The binder covers a surface built mostly from strands on a DUF3823 domain-containing protein from Bacteroidota. This surface offers a cluster of tyrosines, a short acidic stretch and a strand bearing a pair of arginines. Nothing here comes from experiment: the structures and the effects on binding are all computed predictions.

Target sequence: MKKKHIQIYALLILLFALTGSCKKEAGEGGNASIKGKIWVKDYNPNFTVLNGEYPGADEDVYIIYGDDISYGDRLRASPDGSFEFKYLRKGKYTVYVYSKDSTLTSPSLTTSVQVEASVSKNKETVDVGTIEIFE

Starting minibinder, 66 residues: QPPRQNLSPEQRQQAEQQLRETEQEMERRGVLGPPDSGPKLPPGSEAEQENARLKAERRRLKRLLQ

Folding the sequences together gives this model.
């Protein structure tokens, strides 16, 4: 291979590496936050009787950064059901919490409740509101 | 209206046994312990759903036994 072609390939590889590293959007390393609350409705197995409802204390809350195929962080909700993911960059996020499946169709009788959130500004706090789940 | 949640001694013993069994299974799965314990599983996977079901059952039993 001619010396000139080797130099061209090296430059192209370098440019590709630089563009790859500059494409990170969602994730940790920023100063934005996403917050919300978990509310639990406690039904009987057939979903015909409401036994009670209360804050989702200690509920696991997950966040997916952008198009990632696994969650980036997980926390437990406070005693009042509140949660907050801090230090986020701008980008798109999916917050999810597990719930009983009120349609009674999933094999585990468990499903995820998912909420999309977008951070468009630095130092933004995005409130996704109350996420209602069944237990 | 009277409280509905007083357990008979037999009902309490059954709930306590169920709690022990639930916590033993969570321990075998590595999900009983600090908040970040256990394997990182794909979102919505059958294993992540089962872990969530066990955690919810544990919370229910602890509330019942309060």
């Amino acid at each position: 291979m001619k010396k000139k072609h080797i130099q061209i390939y090296a430059l192209l590889i370098l440019l590709f590496a630089l563009t790859g590293s500059c494409k990170k959007e969602a994730g940790e390393g920023g100063n934005a936050s996403i917050k919300g609350k978990i509310w639990v409705k406690d039904y009987n197995p057939n979903f015909t009787v409401l036994n009670g409802e209360y804050p989702g204390a200690d509920e696991d809350v997950y966040i997916i950064y952008g198009d990632d195929i696994s969650y980036g962080d997980r926390l437990r909700a406070s005693p009042d059901g509140s949660f907050e993911f801090k230090y986020l960059r701008k980008g798109k996020y999916t917050v999810y919490v597990y719930s009983k499946d009120s349609t009674l169709t999933s094999p585990s009788l468990t499903t995820s409740v998912q909420v999309e959130a977008s951070v468009s500004k630095n130092k933004e706090t995005v409130d996704v509101g109350t996420i209602e789940i069944f237990e | 209206q009277p409280p509905r949640q007083n357990l008979s001694p037999e009902q309490r013993q059954q709930a306590e046994q169920q709690l022990r069994e639930t916590e033993q299974e969570m321990e075998r799965r590595g999900v009983l312990g600090p908040p970040d314990s256990g394997p990182k599983l794909p979102p919505g996977s059958e294993a992540e759903q089962e872990n969530a079901r066990l955690k919810a059952e544990r919370r229910r039993l602890k509330r019942l036994l309060q």

At the start, a long binder loop hydrogen-bonds through its backbone to target R74, R76 and Y98, and sets its P43 against target I64, I69, S70 and Y96. The binder's second helix brings E48 to target Y62, Y96 and Y98, and Q49 to target Y98, S108 and T110. Further along, binder K55 and R59 form salt bridges with the target's acidic side chains. This design is the first running best, and swaps carry forward only when they improve on the running best.

Step 1 is L41V, which is predicted to bind far worse. Binder L41 sits in the loop and only grazes target Y71, yet with valine the binder cannot be placed reliably on the target. So light a contact does not explain the drop. One possibility is that valine, which branches right beside the backbone, disfavors the loop shape needed for docking. The starting design stays.

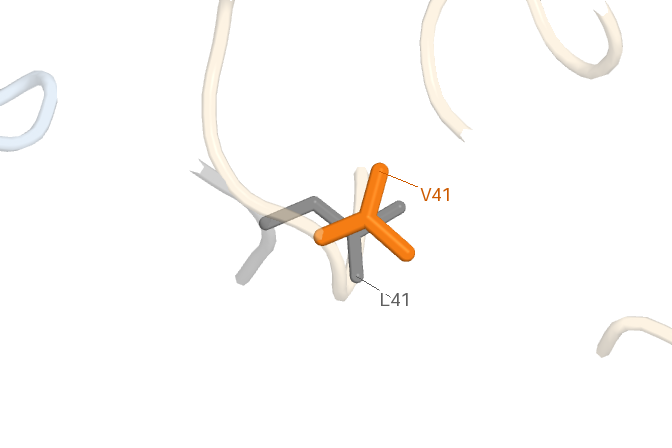
L41V is laid onto the earlier design's pose, with the old side chain gray and the new one orange; target residues are blue in the close-ups, but none is near enough to be drawn here. Only one of the repeated predictions is pictured each time, with dashes for its possible hydrogen bonds; the text goes by what most predictions agree on, which may be fewer bonds.

Step 2, R4N/D36S, leaves the modelled interaction about the same. Binder loop position 4 has no lasting contact with the target as either arginine or asparagine. At loop position 36, serine brushes target R74 just as aspartate does. Neither charge seems to contribute much in this pose, and neither swap is kept.

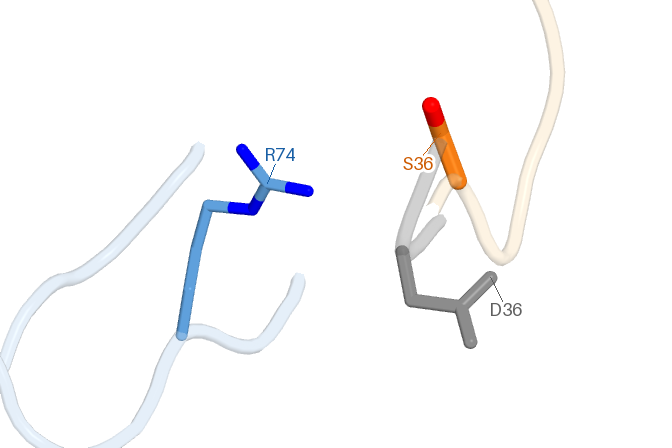
D36S is shown with target R74.

With K40M/Q49L in step 3, the modelled interaction gets weaker. Binder K40 lies against target Y71 and hydrogen-bonds to its backbone; methionine keeps the packing but has no side-chain donor for the bond. On the helix, L49 gives up glutamine's hydrogen bond to target S108, stays against target Y98 and T110, and adds T111. Binder E48 also loses its hold on target Y62 and Y96. This step alone cannot separate the swaps, and the pair is dropped.

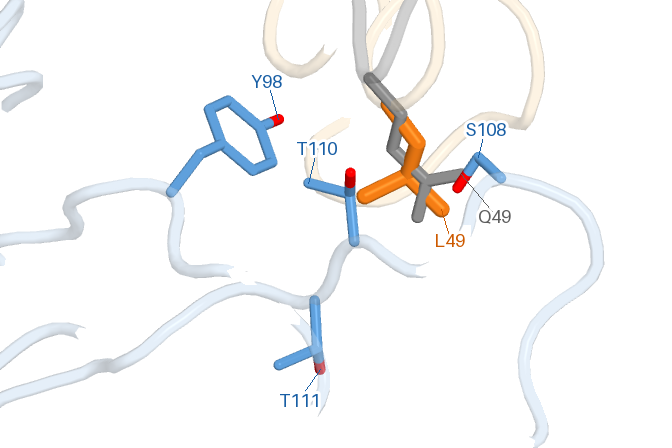
Q49L is shown among target Y98, S108, T110 and T111.

Step 4 combines L41M/E48V, and predicted binding is essentially unchanged. Binder M41 only skims target S70, Y71 and Y96. V48 still touches target Y98, but loses glutamate's hydrogen bonds to Y96 and Y98 and its packing with Y62 and Y96. The pose shifts, and new contacts may compensate, including a hydrogen bond from the binder's P43 backbone to target Y98 and binder E46 resting on target P107. The starting design remains the running best.

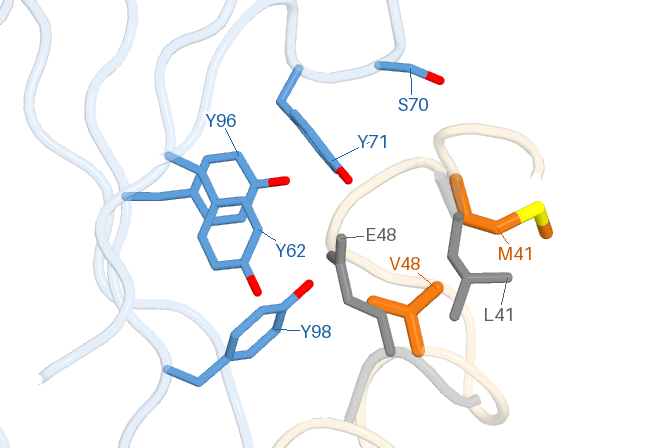
E48V and L41M appear with target Y62, S70, Y71, Y96 and Y98.

K55T, in step 5, makes no appreciable difference to the modelled interaction. On the helix, binder K55 forms a salt bridge with target D60 but also lies near the positive charge of target R74. The shorter, neutral threonine hardly reaches D60. An attraction and a repulsion disappear together and plausibly cancel. The swap is not kept.

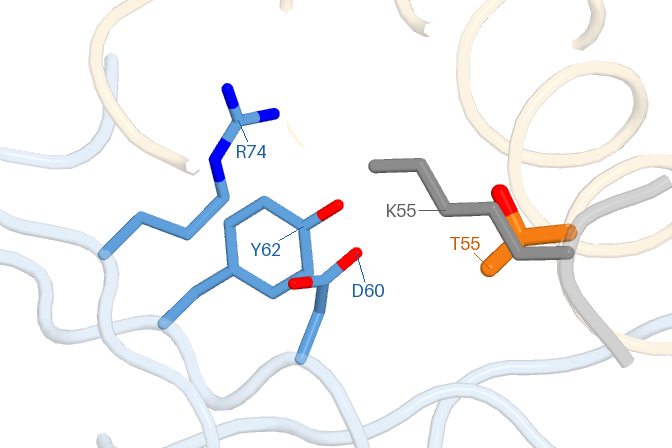
K55T is shown with target D60, Y62 and R74.

Step 6 takes Q49L alone, and the design is predicted to bind better. In place of glutamine's hydrogen bond to target S108, leucine extends the packing from target Y98 and T110 to P107 and T111. A nonpolar side chain seems to suit this patch of rings and threonine methyl groups. Binder E50 and R53 take over contact with target S108, while binder K40 moves its hydrogen bond from the backbone of target Y71 to that of G72. Q49L enters the running best, and the result points to K40M as the liability in step 3.

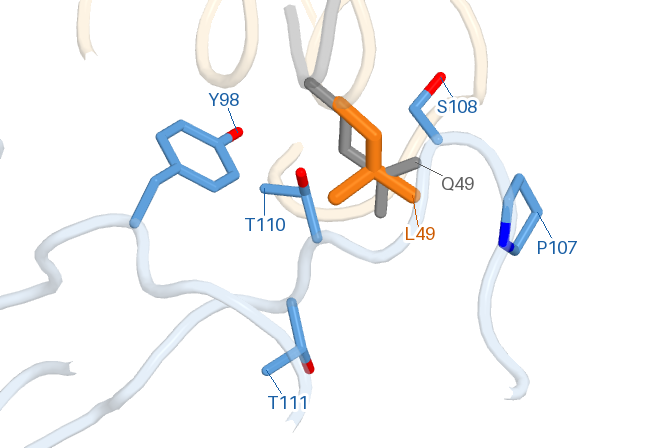
Q49L is shown with target Y98, P107, S108, T110 and T111.

In step 7, L41M/K55L is predicted to bind worse. Binder position 41 keeps the same faint contacts, while L55 replaces the salt bridge to target D60 with simple packing. A hydrocarbon beside a carboxylate offers neither charge pairing nor hydrogen bonding, a possible cost, though the swap is not isolated. The binder also shifts, and its L49 leaves target P107 and T111. Both swaps are discarded.

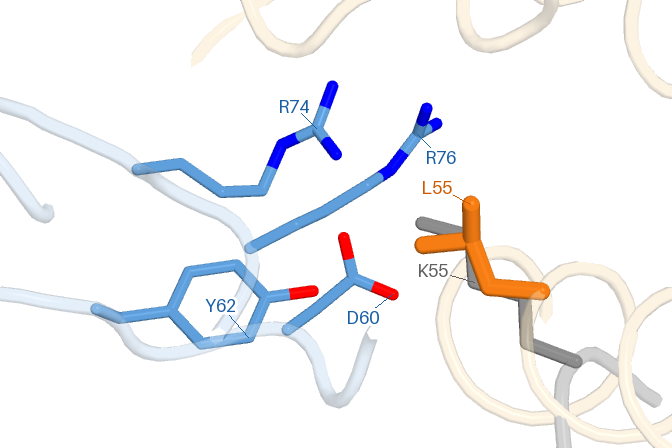
K55L appears with target D60, Y62, R74 and R76.

Step 8 brings L41F/K55R, and the modelled interaction gets much stronger. Binder F41 touches target S70, Y71 and Y96 as lightly as leucine does. R55 trades lysine's salt bridge for packing against target D60 and R74 and a hydrogen bond to target Y62, although its charge sits close to R74. Elsewhere, binder E48 gains contact with target Y71 and a hydrogen bond to Y96, and the binder's P35 backbone bonds to target R74. Arginine's reach may help, as may an effect of phenylalanine on loop shape, but the credit cannot be divided. Both join Q49L in the running best.

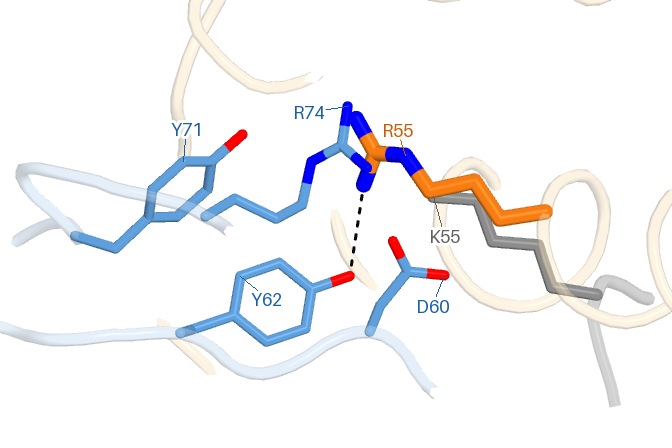
K55R is shown among target D60, Y62, Y71 and R74.

For E48I/R59N, step 9, the prediction is far worse binding. Binder E48 nestles among target Y71, Y96 and Y98 and hydrogen-bonds to Y96 and Y98, whereas isoleucine retains only packing with Y98. Binder R59 forms salt bridges with target E59 and D60 and bonds to the backbone of target D58; the short, neutral asparagine finds no stable partner. Both polar anchors on the helix go at once and the pose moves, so either swap could be responsible. Neither is kept.

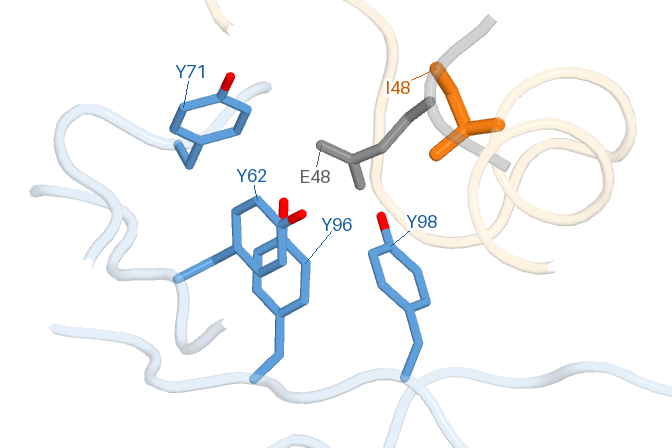
E48I is shown with target Y62, Y71, Y96 and Y98.

Step 10, P43F/L49K, weakens the modelled interaction. Binder F43 keeps proline's contacts with target I64 and Y96, reaches target S112 and Q114, and makes a backbone-to-backbone hydrogen bond with target I69. K49 lies on target Y98 and T110 as leucine does. However, binder P42, E48 and R55 lose packing against target I69, Y71 and D60, respectively. Losing proline's rigidity, or placing a charge where leucine sat, may outweigh the added contacts. The running best stands.

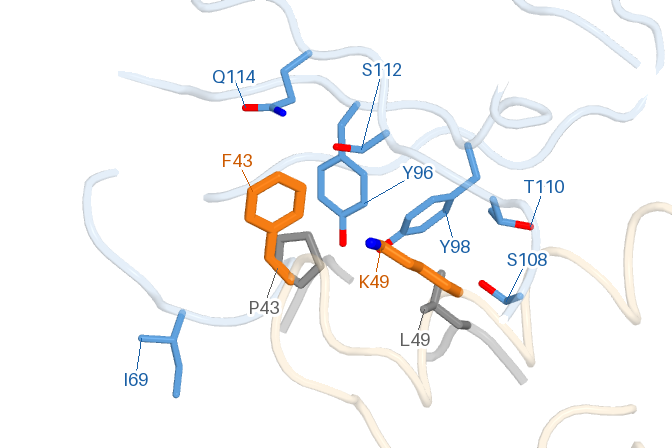
P43F and L49K appear with target I69, Y96, Y98, S108, T110, S112 and Q114.

P42R/R55K in step 11 is predicted to bind much worse. Binder P42 rests against target I69, which arginine scarcely touches. K55 keeps the hydrogen bond to target Y62 and forms a salt bridge with target D60, still near the like charge of R74. Binder K40 loses its bond to target G72, and binder E48 its packing with target Y71 and Y96. A loop loosened by removing proline would fit these losses, but the swaps are not separated, and both are dropped.

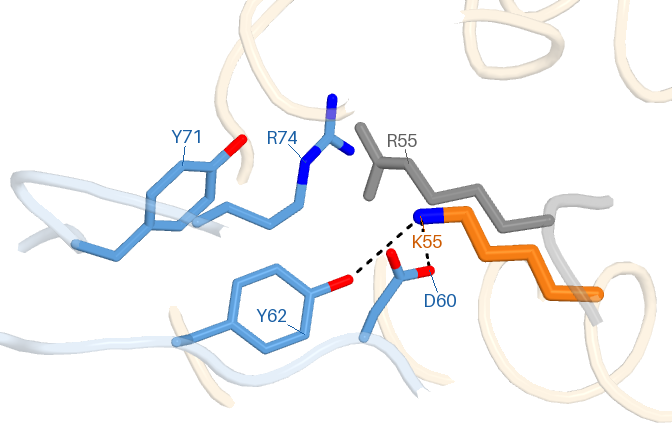
R55K is shown with target D60, Y62, Y71 and R74.

Step 12 is R55Q, and the modelled interaction gets stronger. Glutamine stays against target D60, hydrogen-bonds to target R76 instead of Y62, and removes the positive charge beside target R74. The binder loop changes its grip too: the backbones of V31 and L32 bond to target R74 and R76, and binder P34 replaces P35 against R74. Neutrality alone seems insufficient, given the earlier threonine and leucine variants; glutamine probably benefits from also reaching a hydrogen-bond partner. The running best now carries F41, L49 and Q55.

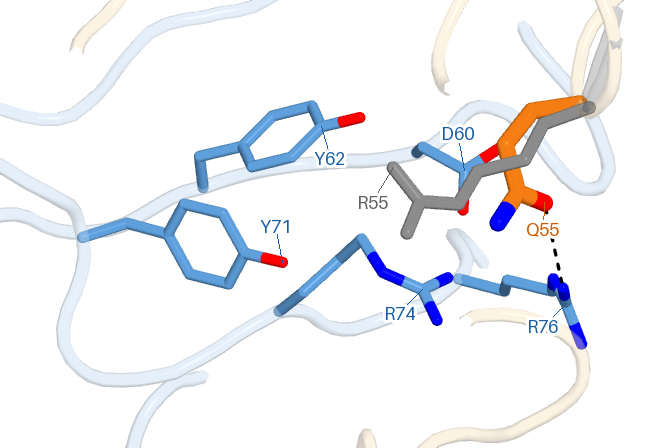
R55Q is shown among target D60, Y62, Y71, R74 and R76.

With R59Y in step 13, predicted binding is far worse. Tyrosine hydrogen-bonds to target D58 but cannot replace arginine's salt bridges to target E59 and D60. The binder shifts, and its V31, L32 and P34 lose their contacts with the target arginines. This single swap suggests that the acidic stretch favors a positive partner at binder position 59, so arginine stays.

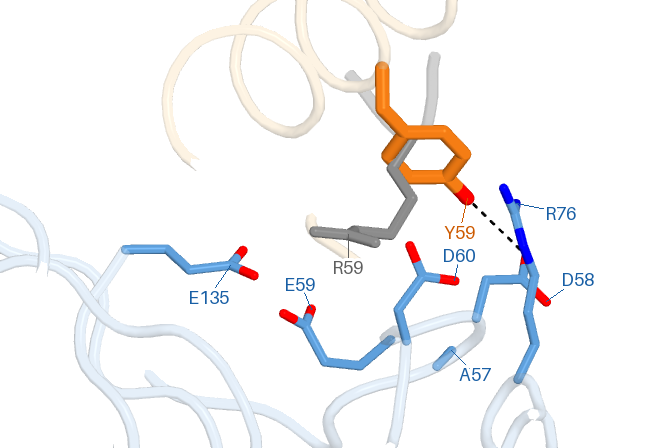
R59Y appears with target A57, D58, E59, D60, R76 and E135.

Step 14, Q1E, is predicted to bind worse. The binder's first residue only brushes target Y54 before and after, and binder K40 exchanges packing against target G72 for a hydrogen bond to its backbone. These contacts do not explain the decline. Repulsion from the target's acidic residues is conceivable, but remains a guess. Glutamine is retained.

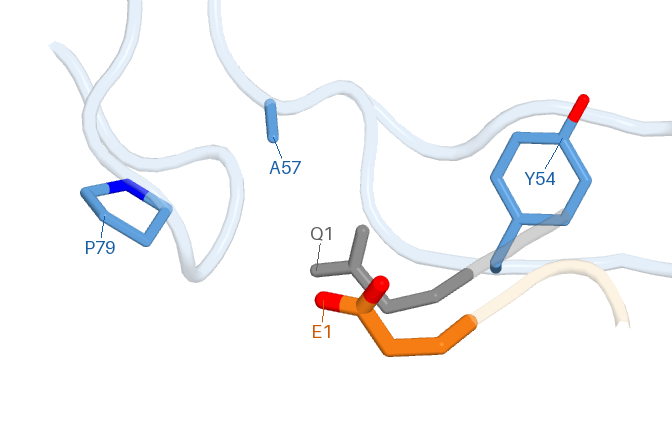
Q1E is shown with target Y54, A57 and P79.

Under L32Y/G44W in step 15, the modelled interaction becomes far weaker. Both original loop residues work through their backbones, binder L32 bonding to target R76 and binder G44 to target Y98. The variant has no trustworthy docking arrangement, so its contacts cannot be read. Tryptophan may crowd the interface or prevent a bend that glycine allows, though the tyrosine could also contribute. The pair is set aside.

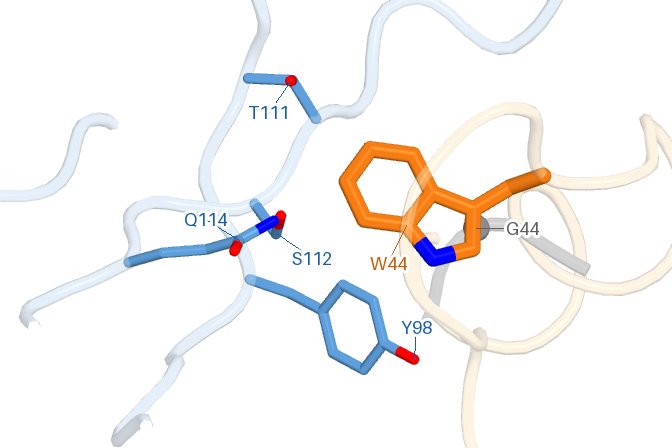
G44W is shown with target Y98, T111, S112 and Q114.

Step 16 pairs Q1L/E48D and is predicted to bind far worse. Binder L1 loses the faint contact with target Y54. D48 keeps the negative charge and still touches and hydrogen-bonds to target Y98, but no longer engages target Y71 or Y96. The pose moves, and binder V31, L32 and P34 lose their hold on the target arginines. Aspartate, one methylene shorter, may be unable to span the tyrosines, although its effect is not isolated from Q1L. Neither swap carries forward.

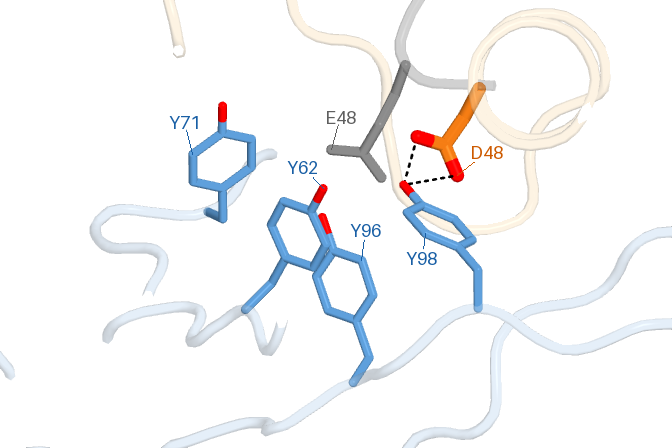
E48D appears with target Y62, Y71, Y96 and Y98.

In step 17, F41I makes the modelled interaction much weaker. Binder F41 grazes target S70, Y71 and Y96, and isoleucine grazes only S70 and Y71, too small a difference to account for the result. Isoleucine shares valine's branching at the beta carbon, so this step and step 1 together suggest an effect on the binder's own loop shape. Phenylalanine stays.

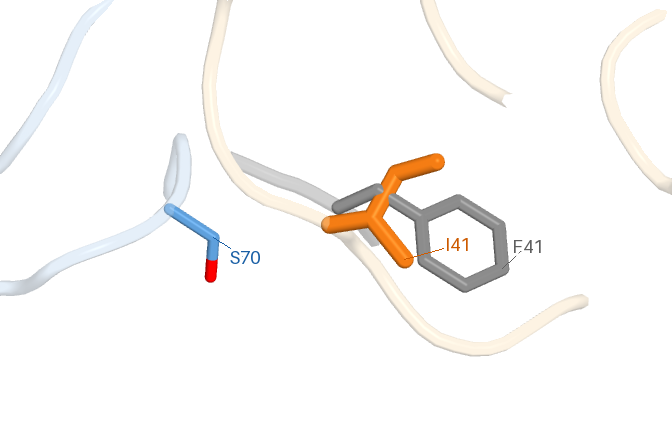
F41I is shown beside target S70.

The overall best is the design from step 12, which differs from the start by L41F/Q49L/K55Q. It is predicted to bind far better than the starting design, and its interface is modelled with confidence.

Final sequence: QPPRQNLSPEQRQQAEQQLRETEQEMERRGVLGPPDSGPKFPPGSEAELENARLQAERRRLKRLLQ

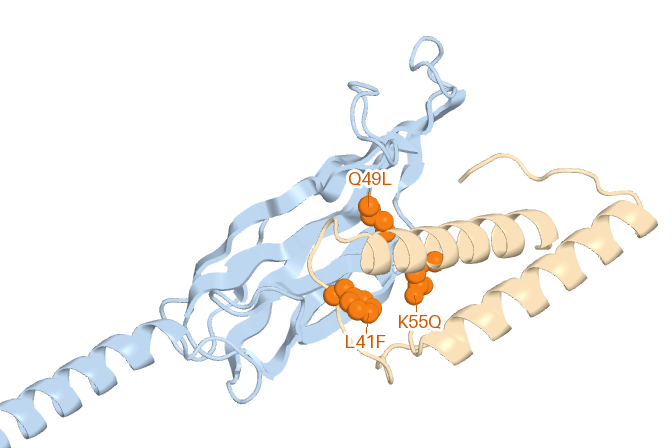
The whole final complex is shown with the target pale blue, the binder pale orange and the side chains that differ from the start as orange spheres.

Against this target, the predictions favor a helix that matches each patch in turn. Binder position 48 is well served by glutamate, long enough to hydrogen-bond to target Y96 and Y98; valine is tolerated in an early paired swap, but later pairs containing isoleucine or aspartate fare far worse. Binder position 49 favors nonpolar leucine against target Y98 and T110. Position 55, between the target's acidic D60 and its arginines, does best with a neutral hydrogen-bonding side chain of glutamine's reach. Position 59 favors arginine, paired with target E59 and D60.

In the binder loop, the predictions favor keeping the backbone of residues 31 to 33 against target R74 and R76, lysine at 40 beside target Y71, and phenylalanine at 41. Binder P42, P43 and G44 are best left alone, although the evidence for each comes from paired swaps. The changes to avoid are beta-branching at 41, loss of the positive charge at 59 and glutamate at position 1. Even a binder residue that hardly meets the target can matter greatly to predicted binding.